An arginine on a short helix of the target, an ASCH domain-containing protein from Pseudomonadota, sat at the center of the binding site, with aromatic side chains of a 66-residue minibinder gathered around it. The binder's three helices led into a tail that reached toward a target strand.

Target sequence: MQTLGVVPRLFPDIVSGRKTSTIRWREGPIVTGLLRYVCDGNPNLTAVVRVTRVTTMPLREAARYLGREAVWPDTVMLEGMREHYPEISLDDPVEIIEHLTPDQTAELLSDSNA

Starting binder: PFNLSDAELDRLIQRLLELFQRYHREGNRAMARIVYRLLQLAYEEQYRRAHGGRSGRAWYRAQQFH

Predicted complex (target, then binder):
């Protein structure tokens, strides 16, 4: 099963279903199907989600694509992404990974075991 | 404001992360919401310590894309 690390401050948002996408650079390939998030520094804190779509675009387009342009201006996006990727620029191709919530994923897995 | 050391604040955050997942799994929305707000305050305090006393509230709410 493919895995991605996530910073601890965002892990509750994955668990609750408030966060259903992640923007990554040079961490692929990630494909549709099951994905395990692992909370950084907390290997026992994981959440399994079903990836439904993976789209590549320049970082400068990600906020508009996700409908978050009002809250994620270029300066915010660049500062936040550079916390993880110090050399990233707005022109760099990022992967937008969209997925179901953990609860939705668990429901699908339960149905498939019928 | 917190009177915890940086290391104590880190340990508190780790305990709160575990509690949040447990309450969510148990369907305890009320306690999960309380723990989530405590996590927000703890992360805002870490930001404030790292940024010369500036509030991390706007940063915390904006930084959810990774």
């Amino acid at each position: 099963m493919q895995t991605l690390g996530v910073v601890p401050r965002l892990f509750p948002d994955i668990v609750s279903g408030r966060k259903t996408s992640t923007i990554r650079w040079r961490e692929g390939p990630i494909v549709t199907g099951l994905l395990r998030y692992v909370c950084d520094g907390n290997p026992n804190l994981t959440a399994v989600v079903r990836v439904t779509r993976v789209t590549t675009m320049p970082l400068r387009e990600a906020a508009r694509y996700l409908g978050r342009e009002a809250v994620w201006p270029d300066t915010v996006m660049l500062e936040g992404m550079r916390e993880h990727y110090p050399e990233i620029s707005l022109d760099d191709p990022v992967e937008i990974i969209e997925h179901l919530t953990p609860d939705q994923t668990a429901e699908l897995l339960s149905d498939s075991n019928a | 404001p917190f009177n915890l050391s940086d290391a104590e604040l880190d340990r508190l955050i780790q305990r709160l992360l575990e509690l949040f997942q447990r309450y969510h799994r148990e369907g305890n929305r009320a306690m999960a919401r309380i723990v989530y707000r405590l996590l927000q305050l703890a992360y805002e305090e870490q930001y404030r310590r790292a940024h010369g006393g500036r509030s991390g509230r706007a940063w915390y709410r904006a930084q959810q894309f990774h």

Binding was never measured; every structure and effect described here came from a structure prediction model. Each round mutated the template, the best design so far, and mutations were carried forward only when predicted binding improved.

## Round 1

Gln14→Phe, His24→Arg, Tyr43→Arg and Gln63→Arg came together. Both glutamines had only grazed the target, whereas His24 had hydrogen-bonded to target Val15 and Asp103, and Tyr43 had rested on target Pro8 and Arg9. For this variant, predicted affinity fell sharply. No reliable pose emerged; new arginines near target Arg9 may have been repelled.

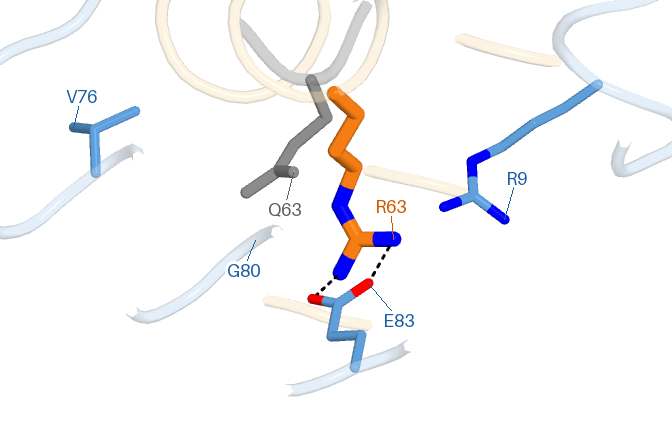
Gln63→Arg, with the old side chain gray, the new one orange, and target Arg9, Val76, Gly80 and Glu83 blue. Dashes in these pictures mark polar contacts in a single prediction; the text counts only contacts that most of the models share.

## Round 2

Tyr43→Phe removed a hydroxyl in helix 2 that had bonded to the backbone of target Arg9. Carrying it, the binder formed a far stronger modelled interaction and became the template. The ring still lay against target Pro8 and Arg9, suggesting that the hydrogen bond had not repaid the cost of stripping water from the hydroxyl.

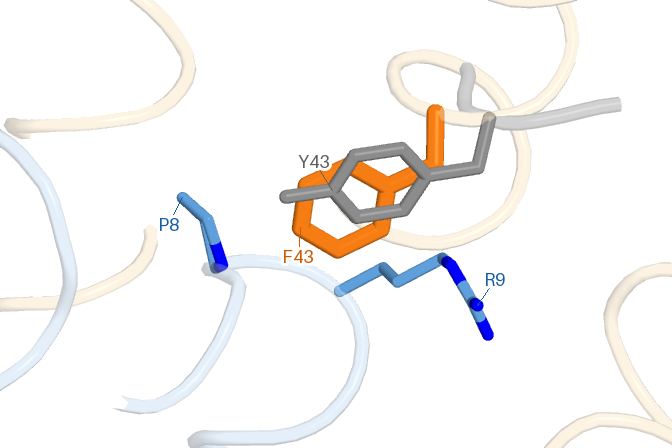
Tyr43→Phe beside target Pro8 and Arg9.

## Round 3

His66→Tyr changed the last residue, which had hydrogen-bonded to target His84 and Tyr85. The prediction: essentially no change in binding. Tyrosine bonded to target Arg24 instead and reached Val7 and Leu10, while binder Gln64 released target Asp13. Gains and losses probably cancelled.

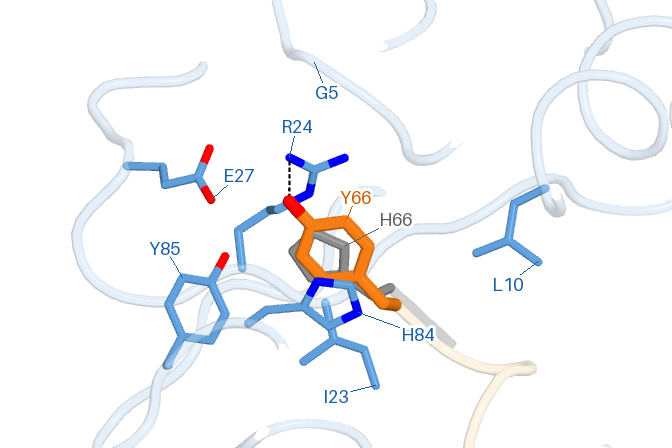
His66→Tyr among target Leu10, Arg24, His84 and Tyr85.

## Round 4

His24→Tyr, Phe43→Tyr, Ala62→Leu and Gln64→Met replaced residues that had touched target Asp103, Pro8, Trp72 and Asp13, respectively. In silico, they lowered affinity greatly. Tyr43 left target Pro8, and the hydrogen bonds to the other three disappeared, although binder Arg29 gained a salt bridge to target Asp103. Given round 2, the restored hydroxyl was a likely contributor.

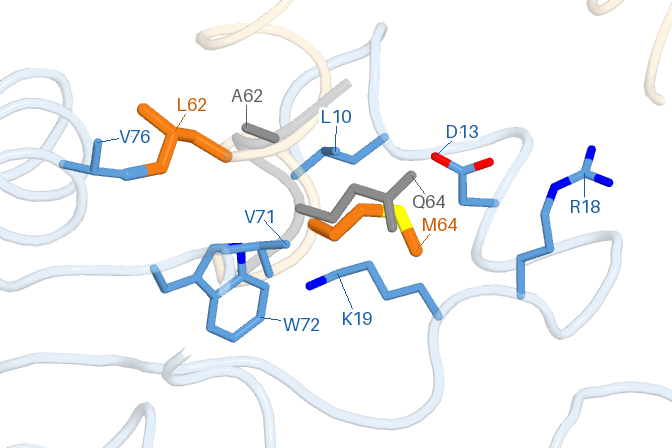
Gln64→Met and Ala62→Leu near target Asp13, Arg18, Trp72 and Val76.

## Round 5

His24→Leu removed the helix 1 partner of target Val15 and Asp103, and Phe43→Asn the ring on target Pro8 and Arg9. Placed in the template, they shifted predicted binding very unfavorably. Leu24 still packed but lost the hydrogen bonds, and Asn43 touched only target Arg9. Either loss could have mattered.

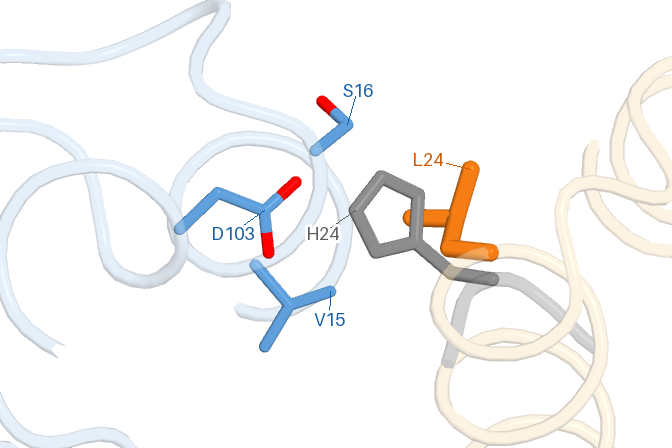
His24→Leu beside target Val15, Ser16 and Asp103.

## Round 6

Gln63→His altered a tail residue whose backbone had bonded to target Arg9. For this variant, computed affinity stayed about level. Histidine kept that bond and reached target Val76, Glu79 and Gly80, but binder Gln64 lost its bond to target Asp13, perhaps offsetting the gain.

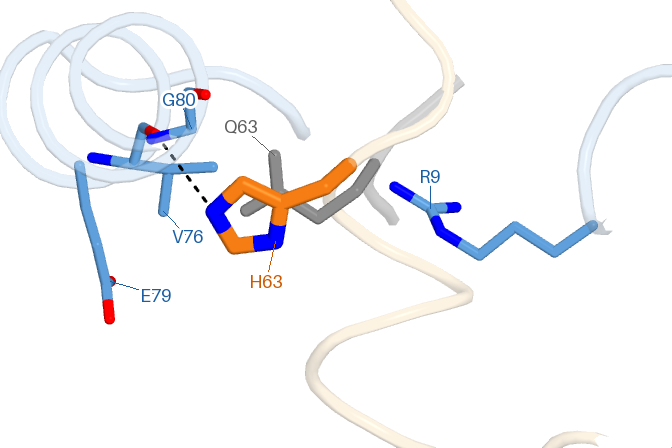
Gln63→His with target Arg9, Val76, Glu79 and Gly80.

## Round 7

Leu17→Val and Tyr36→Lys changed residues that had met target Pro12 from helices 1 and 2; the tyrosine had also bonded to target Asp13. Carrying both, the binder formed a much weaker predicted interaction. It could not be placed with confidence, though less cover for Pro12 and a positive charge near target Arg18 were plausible causes.

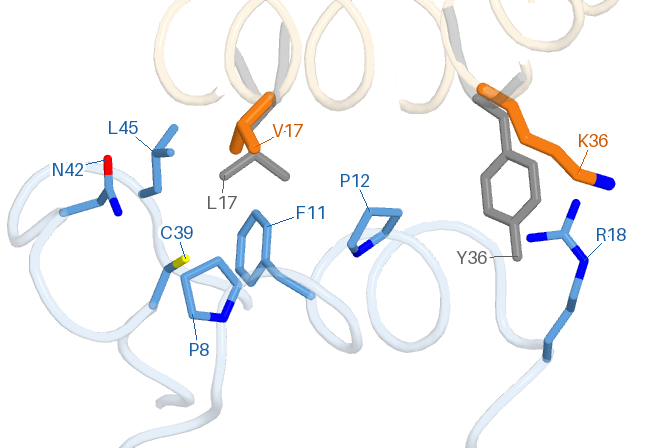
Tyr36→Lys and Leu17→Val, laid onto the template's pose, near target Pro8, Pro12, Arg18 and Leu45.

## Round 8

Phe20→Arg replaced a helix 1 ring lying on target Pro12, Val15 and Ser16, and Leu39→Ile a residue skimming that proline. The modelled result: a far worse binder. The pose was uncertain, but forcing a charge onto this largely nonpolar patch seemed the likelier problem.

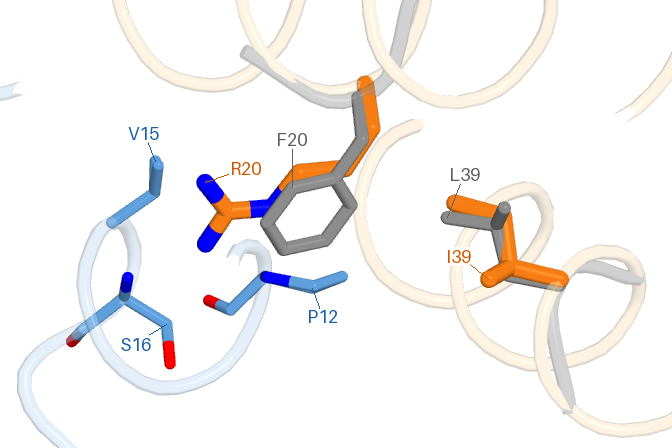
Phe20→Arg and Leu39→Ile, superimposed on the template's pose, with target Pro12, Val15 and Ser16.

## Round 9

Glu18→Asp shortened a side chain resting on target Leu45, and Tyr36→Met removed a ring spanning target Pro12, Asp13 and Arg18. In silico, the pair cut affinity steeply. Asp18 kept its contact, but Met36 retained only the proline, pointing to the loss of tyrosine's polar reach.

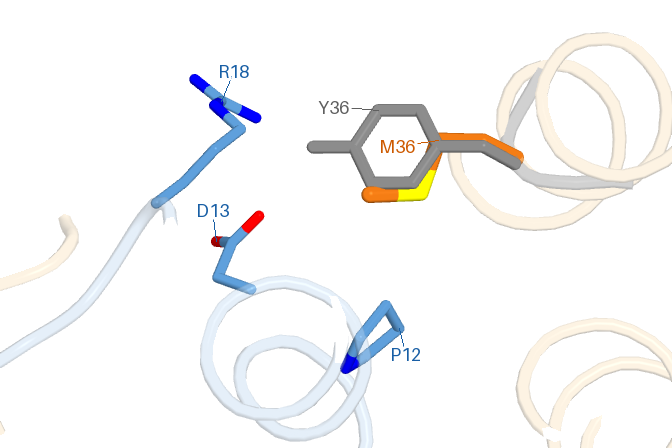
Tyr36→Met beside target Pro12, Asp13 and Arg18.

## Round 10

Phe43→Gln put an amide where the ring had covered target Pro8 and Arg9. In the template, it shifted predicted binding unfavorably. Like asparagine earlier, glutamine touched only the arginine, consistent with the proline preferring a nonpolar face.

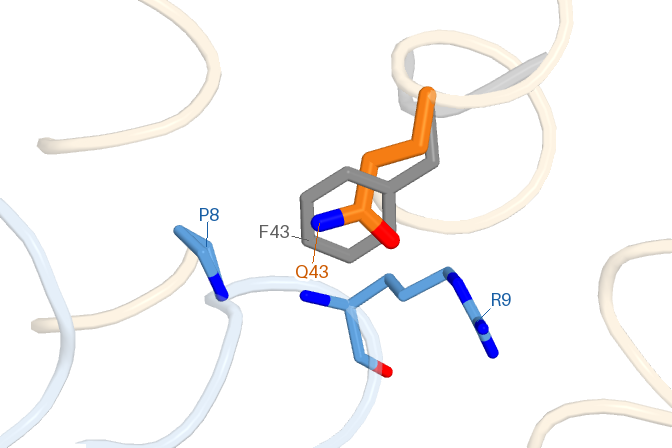
Phe43→Gln next to target Pro8 and Arg9.

## Round 11

Gln63→Leu and Gln64→Met changed tail residues that had bonded to target Arg9 and to target Asp13 and Lys19, respectively. For this variant, expected affinity held roughly steady. Met64 packed against target Asp13 and Arg18, and the bonds to Arg9 and Lys19 survived, presumably because they used the binder's backbone.

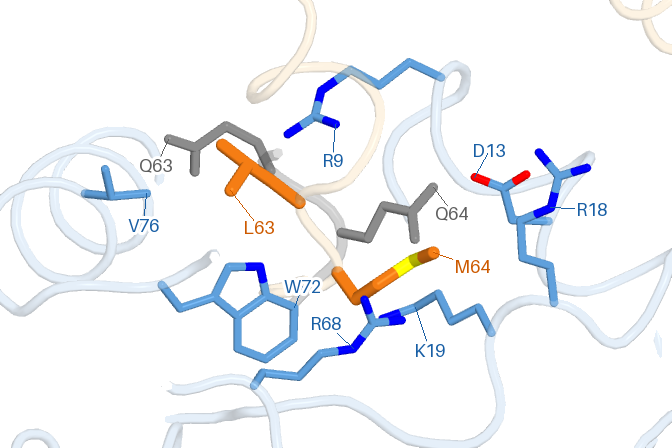
Gln64→Met and Gln63→Leu near target Arg9, Asp13, Arg18 and Lys19.

## Round 12

His24→Trp, Glu44→Asp, Tyr60→Asn and His66→Tyr were combined. His24 had engaged target Val15 and Asp103, Tyr60 target Arg9, and His66 target His84 and Tyr85; Glu44 had no lasting contact. Carrying these, the binder formed a stronger predicted interaction and became the template.

Trp24, which like histidine has a ring NH, preserved the hydrogen bonds. Asn60 bonded to target Arg9, Tyr66 bonded to target Arg24, and binder Arg29 paired with target Asp103. His66→Tyr alone had been neutral, so the gain probably involved the others, though none was isolated.

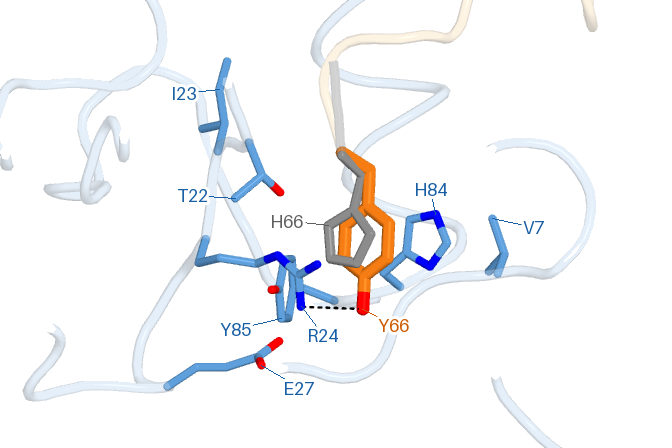
His66→Tyr among target Thr22, Arg24, His84 and Tyr85.

## Round 13

Gln63→His returned, now replacing a glutamine whose side chain bonded to target Arg9 and Glu83. The computed outcome: binding much as before. Histidine lay against target Val76 and Gly80, while those bonds and some neighboring ones vanished. The contacts did not explain why this cost so little.

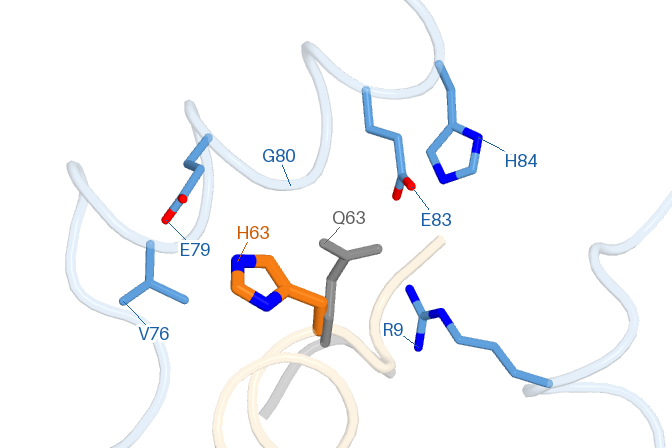
Gln63→His near target Arg9, Val76, Gly80 and Glu83.

## Round 14

Leu17→Val trimmed a contact with target Pro8, Pro12 and Leu45, and Phe65→Tyr added a hydroxyl in the pocket lined by target Ile23, Trp72, Val76, Met77, Gly80 and Met81. In silico, the pair lowered affinity. Val17 exchanged target Pro8 for Phe11, and Tyr65 bonded to the pocket's backbone. Either poorer packing or the burial of a polar group may have outweighed those bonds.

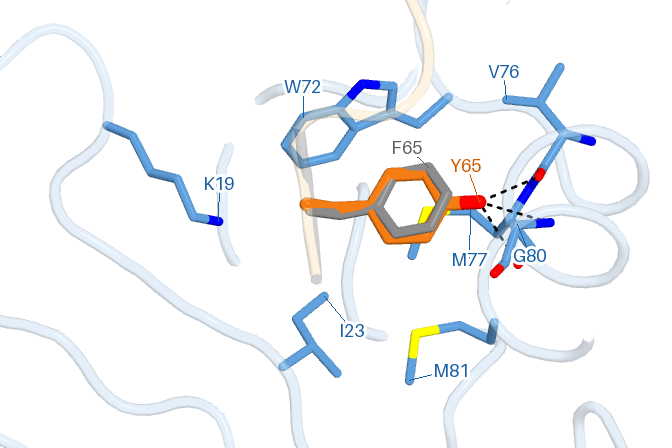
Phe65→Tyr among target Ile23, Trp72, Val76, Met77 and Met81.

## Round 15

Gln63→His and Gln64→Pro removed amides that had bonded to target Arg9 and Glu83, and to target Asp13, respectively. Placed in the template, they shifted predicted binding favorably and were kept. His63 bonded to target Glu79, and Pro64 leaned on target Trp72. Since histidine alone had been neutral, proline probably made the difference, by itself or with His63, perhaps by stiffening the tail in its bound shape.

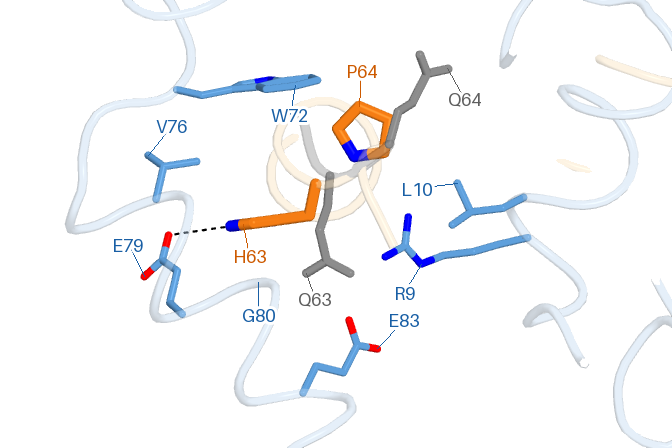
Gln63→His and Gln64→Pro with target Arg9, Trp72, Val76 and Glu79.

## Round 16

Gln14→Ser, Gln21→Ala, Ala58→Glu and Asn60→Tyr came together. Gln21 had bonded to target Thr46 and Asn60 to target Arg9; the others had made little or no contact. For this variant, modelled affinity stayed about level. Both bonds went, but Ser14 bonded to target Asn42 and binder Leu17 regained target Pro8, possibly compensating.

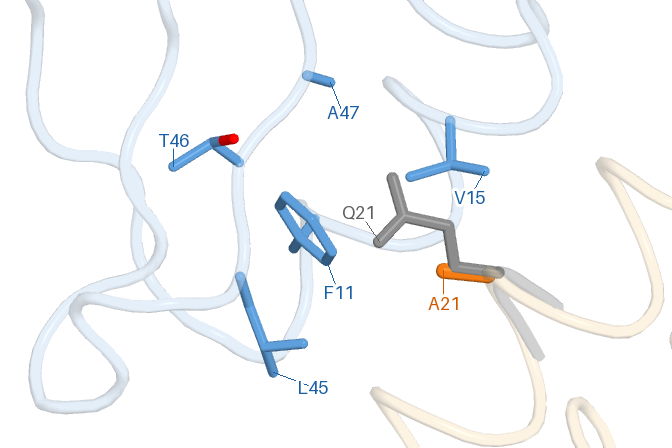
Gln21→Ala beside target Phe11, Val15 and Thr46.

## Round 17

His63→Phe replaced the ring bonded to target Glu79 with a nonpolar one. Carrying it, the binder formed a weaker computed interaction than the template. Phenylalanine covered the same residues without that bond, and binder Tyr36, Asn60 and Tyr66 also lost contacts. A nonpolar ring probably suited the nearby carboxylate poorly.

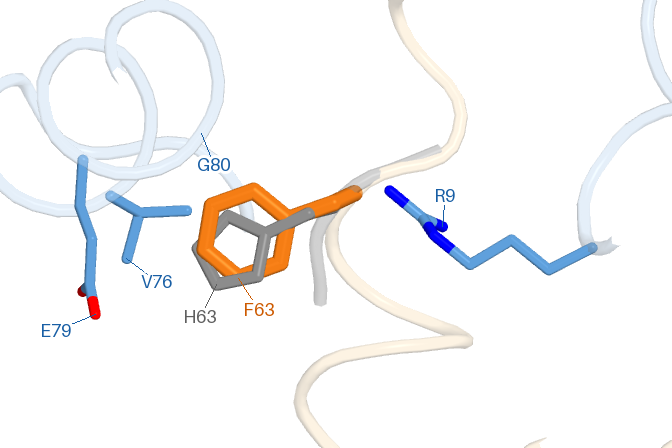
His63→Phe with target Arg9, Val76, Glu79 and Gly80.

## Round 18

Tyr36→Ile and His63→Tyr changed the partners of target Asp13 and Arg18, and of target Arg9 and Glu79, respectively. The prediction: a worse binder. Ile36 touched only target Pro12, as methionine had, while Tyr63 held target Glu79 but lost the backbone bond to Arg9. Either could have been responsible.

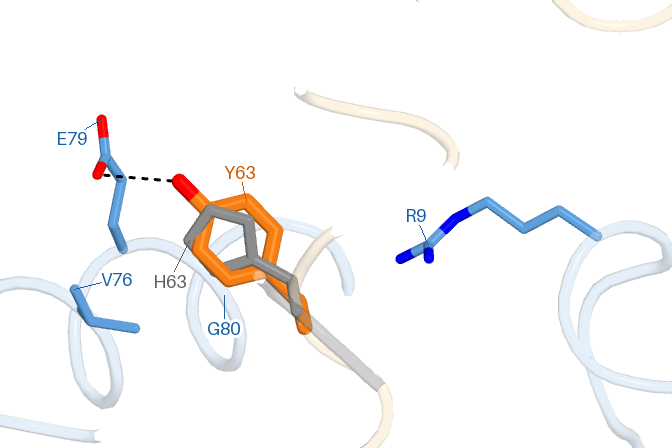
His63→Tyr near target Arg9, Val76, Glu79 and Gly80.

## Round 19

Trp59→Arg replaced a helix 3 ring resting on target Glu83, and Phe65→Asp the ring filling the hydrophobic pocket. In silico, these mutations reduced affinity. Arg59 formed a salt bridge with target Glu83 but sat near the like charge of target Arg9. Asp65 paired with target Lys19 and vacated much of the pocket. The new ion pairs apparently could not replace the buried nonpolar surface.

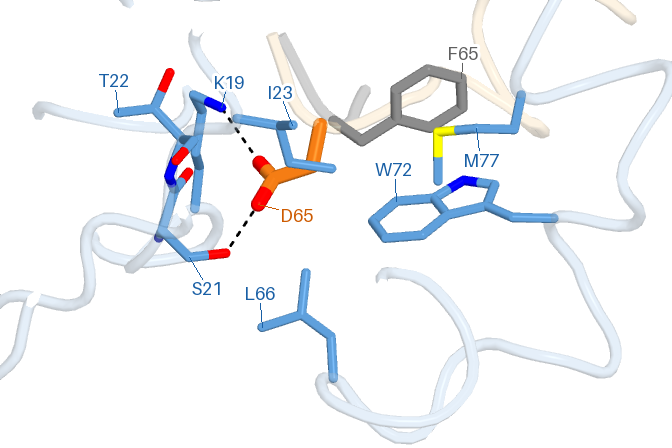
Phe65→Asp among target Lys19, Ser21, Ile23 and Trp72.

## The design and its target

The best design came from round 15 and was predicted to bind far better than the start. It carried His24→Trp, Tyr43→Phe, Glu44→Asp, Tyr60→Asn, Gln63→His, Gln64→Pro and His66→Tyr.

Final binder: PFNLSDAELDRLIQRLLELFQRYWREGNRAMARIVYRLLQLAFDEQYRRAHGGRSGRAWNRAHPFY

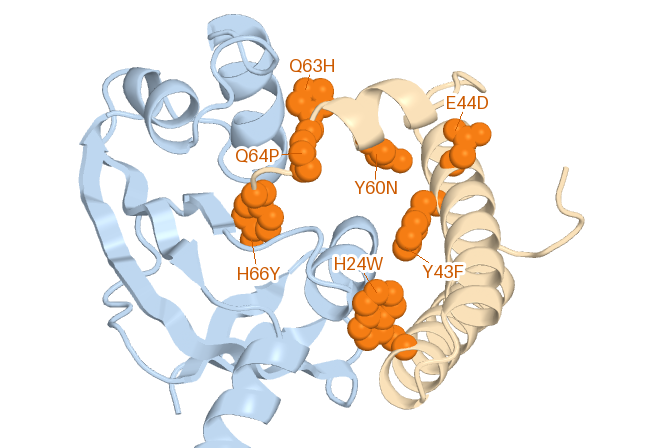
The final complex, with the target pale blue, the binder pale orange, and side chains that differ from the start as orange spheres.

On the helices, the predictions favored nonpolar cover for target Pro8 and Pro12, most clearly from binder Phe43 and, judging from combined mutations, from Leu17 and Phe20. Nearby, they favored rings that both packed and hydrogen-bonded: binder Tyr36 against target Asp13 and Arg18, and binder Trp24 against target Val15 and Asp103.

In the tail, they favored binder Phe65 in the hydrophobic pocket, preceded by His63 facing target Glu79 and a rigid Pro64, with backbone bonds to target Arg9, Lys19 and Ile23. Position 66 accepted histidine or tyrosine. Designs fared worse in the model with a polar group at 43, a charge at 20 or 65, phenylalanine at 63, or no tyrosine at 36, and extra hydrogen bonds or salt bridges were no guarantee of better predicted binding.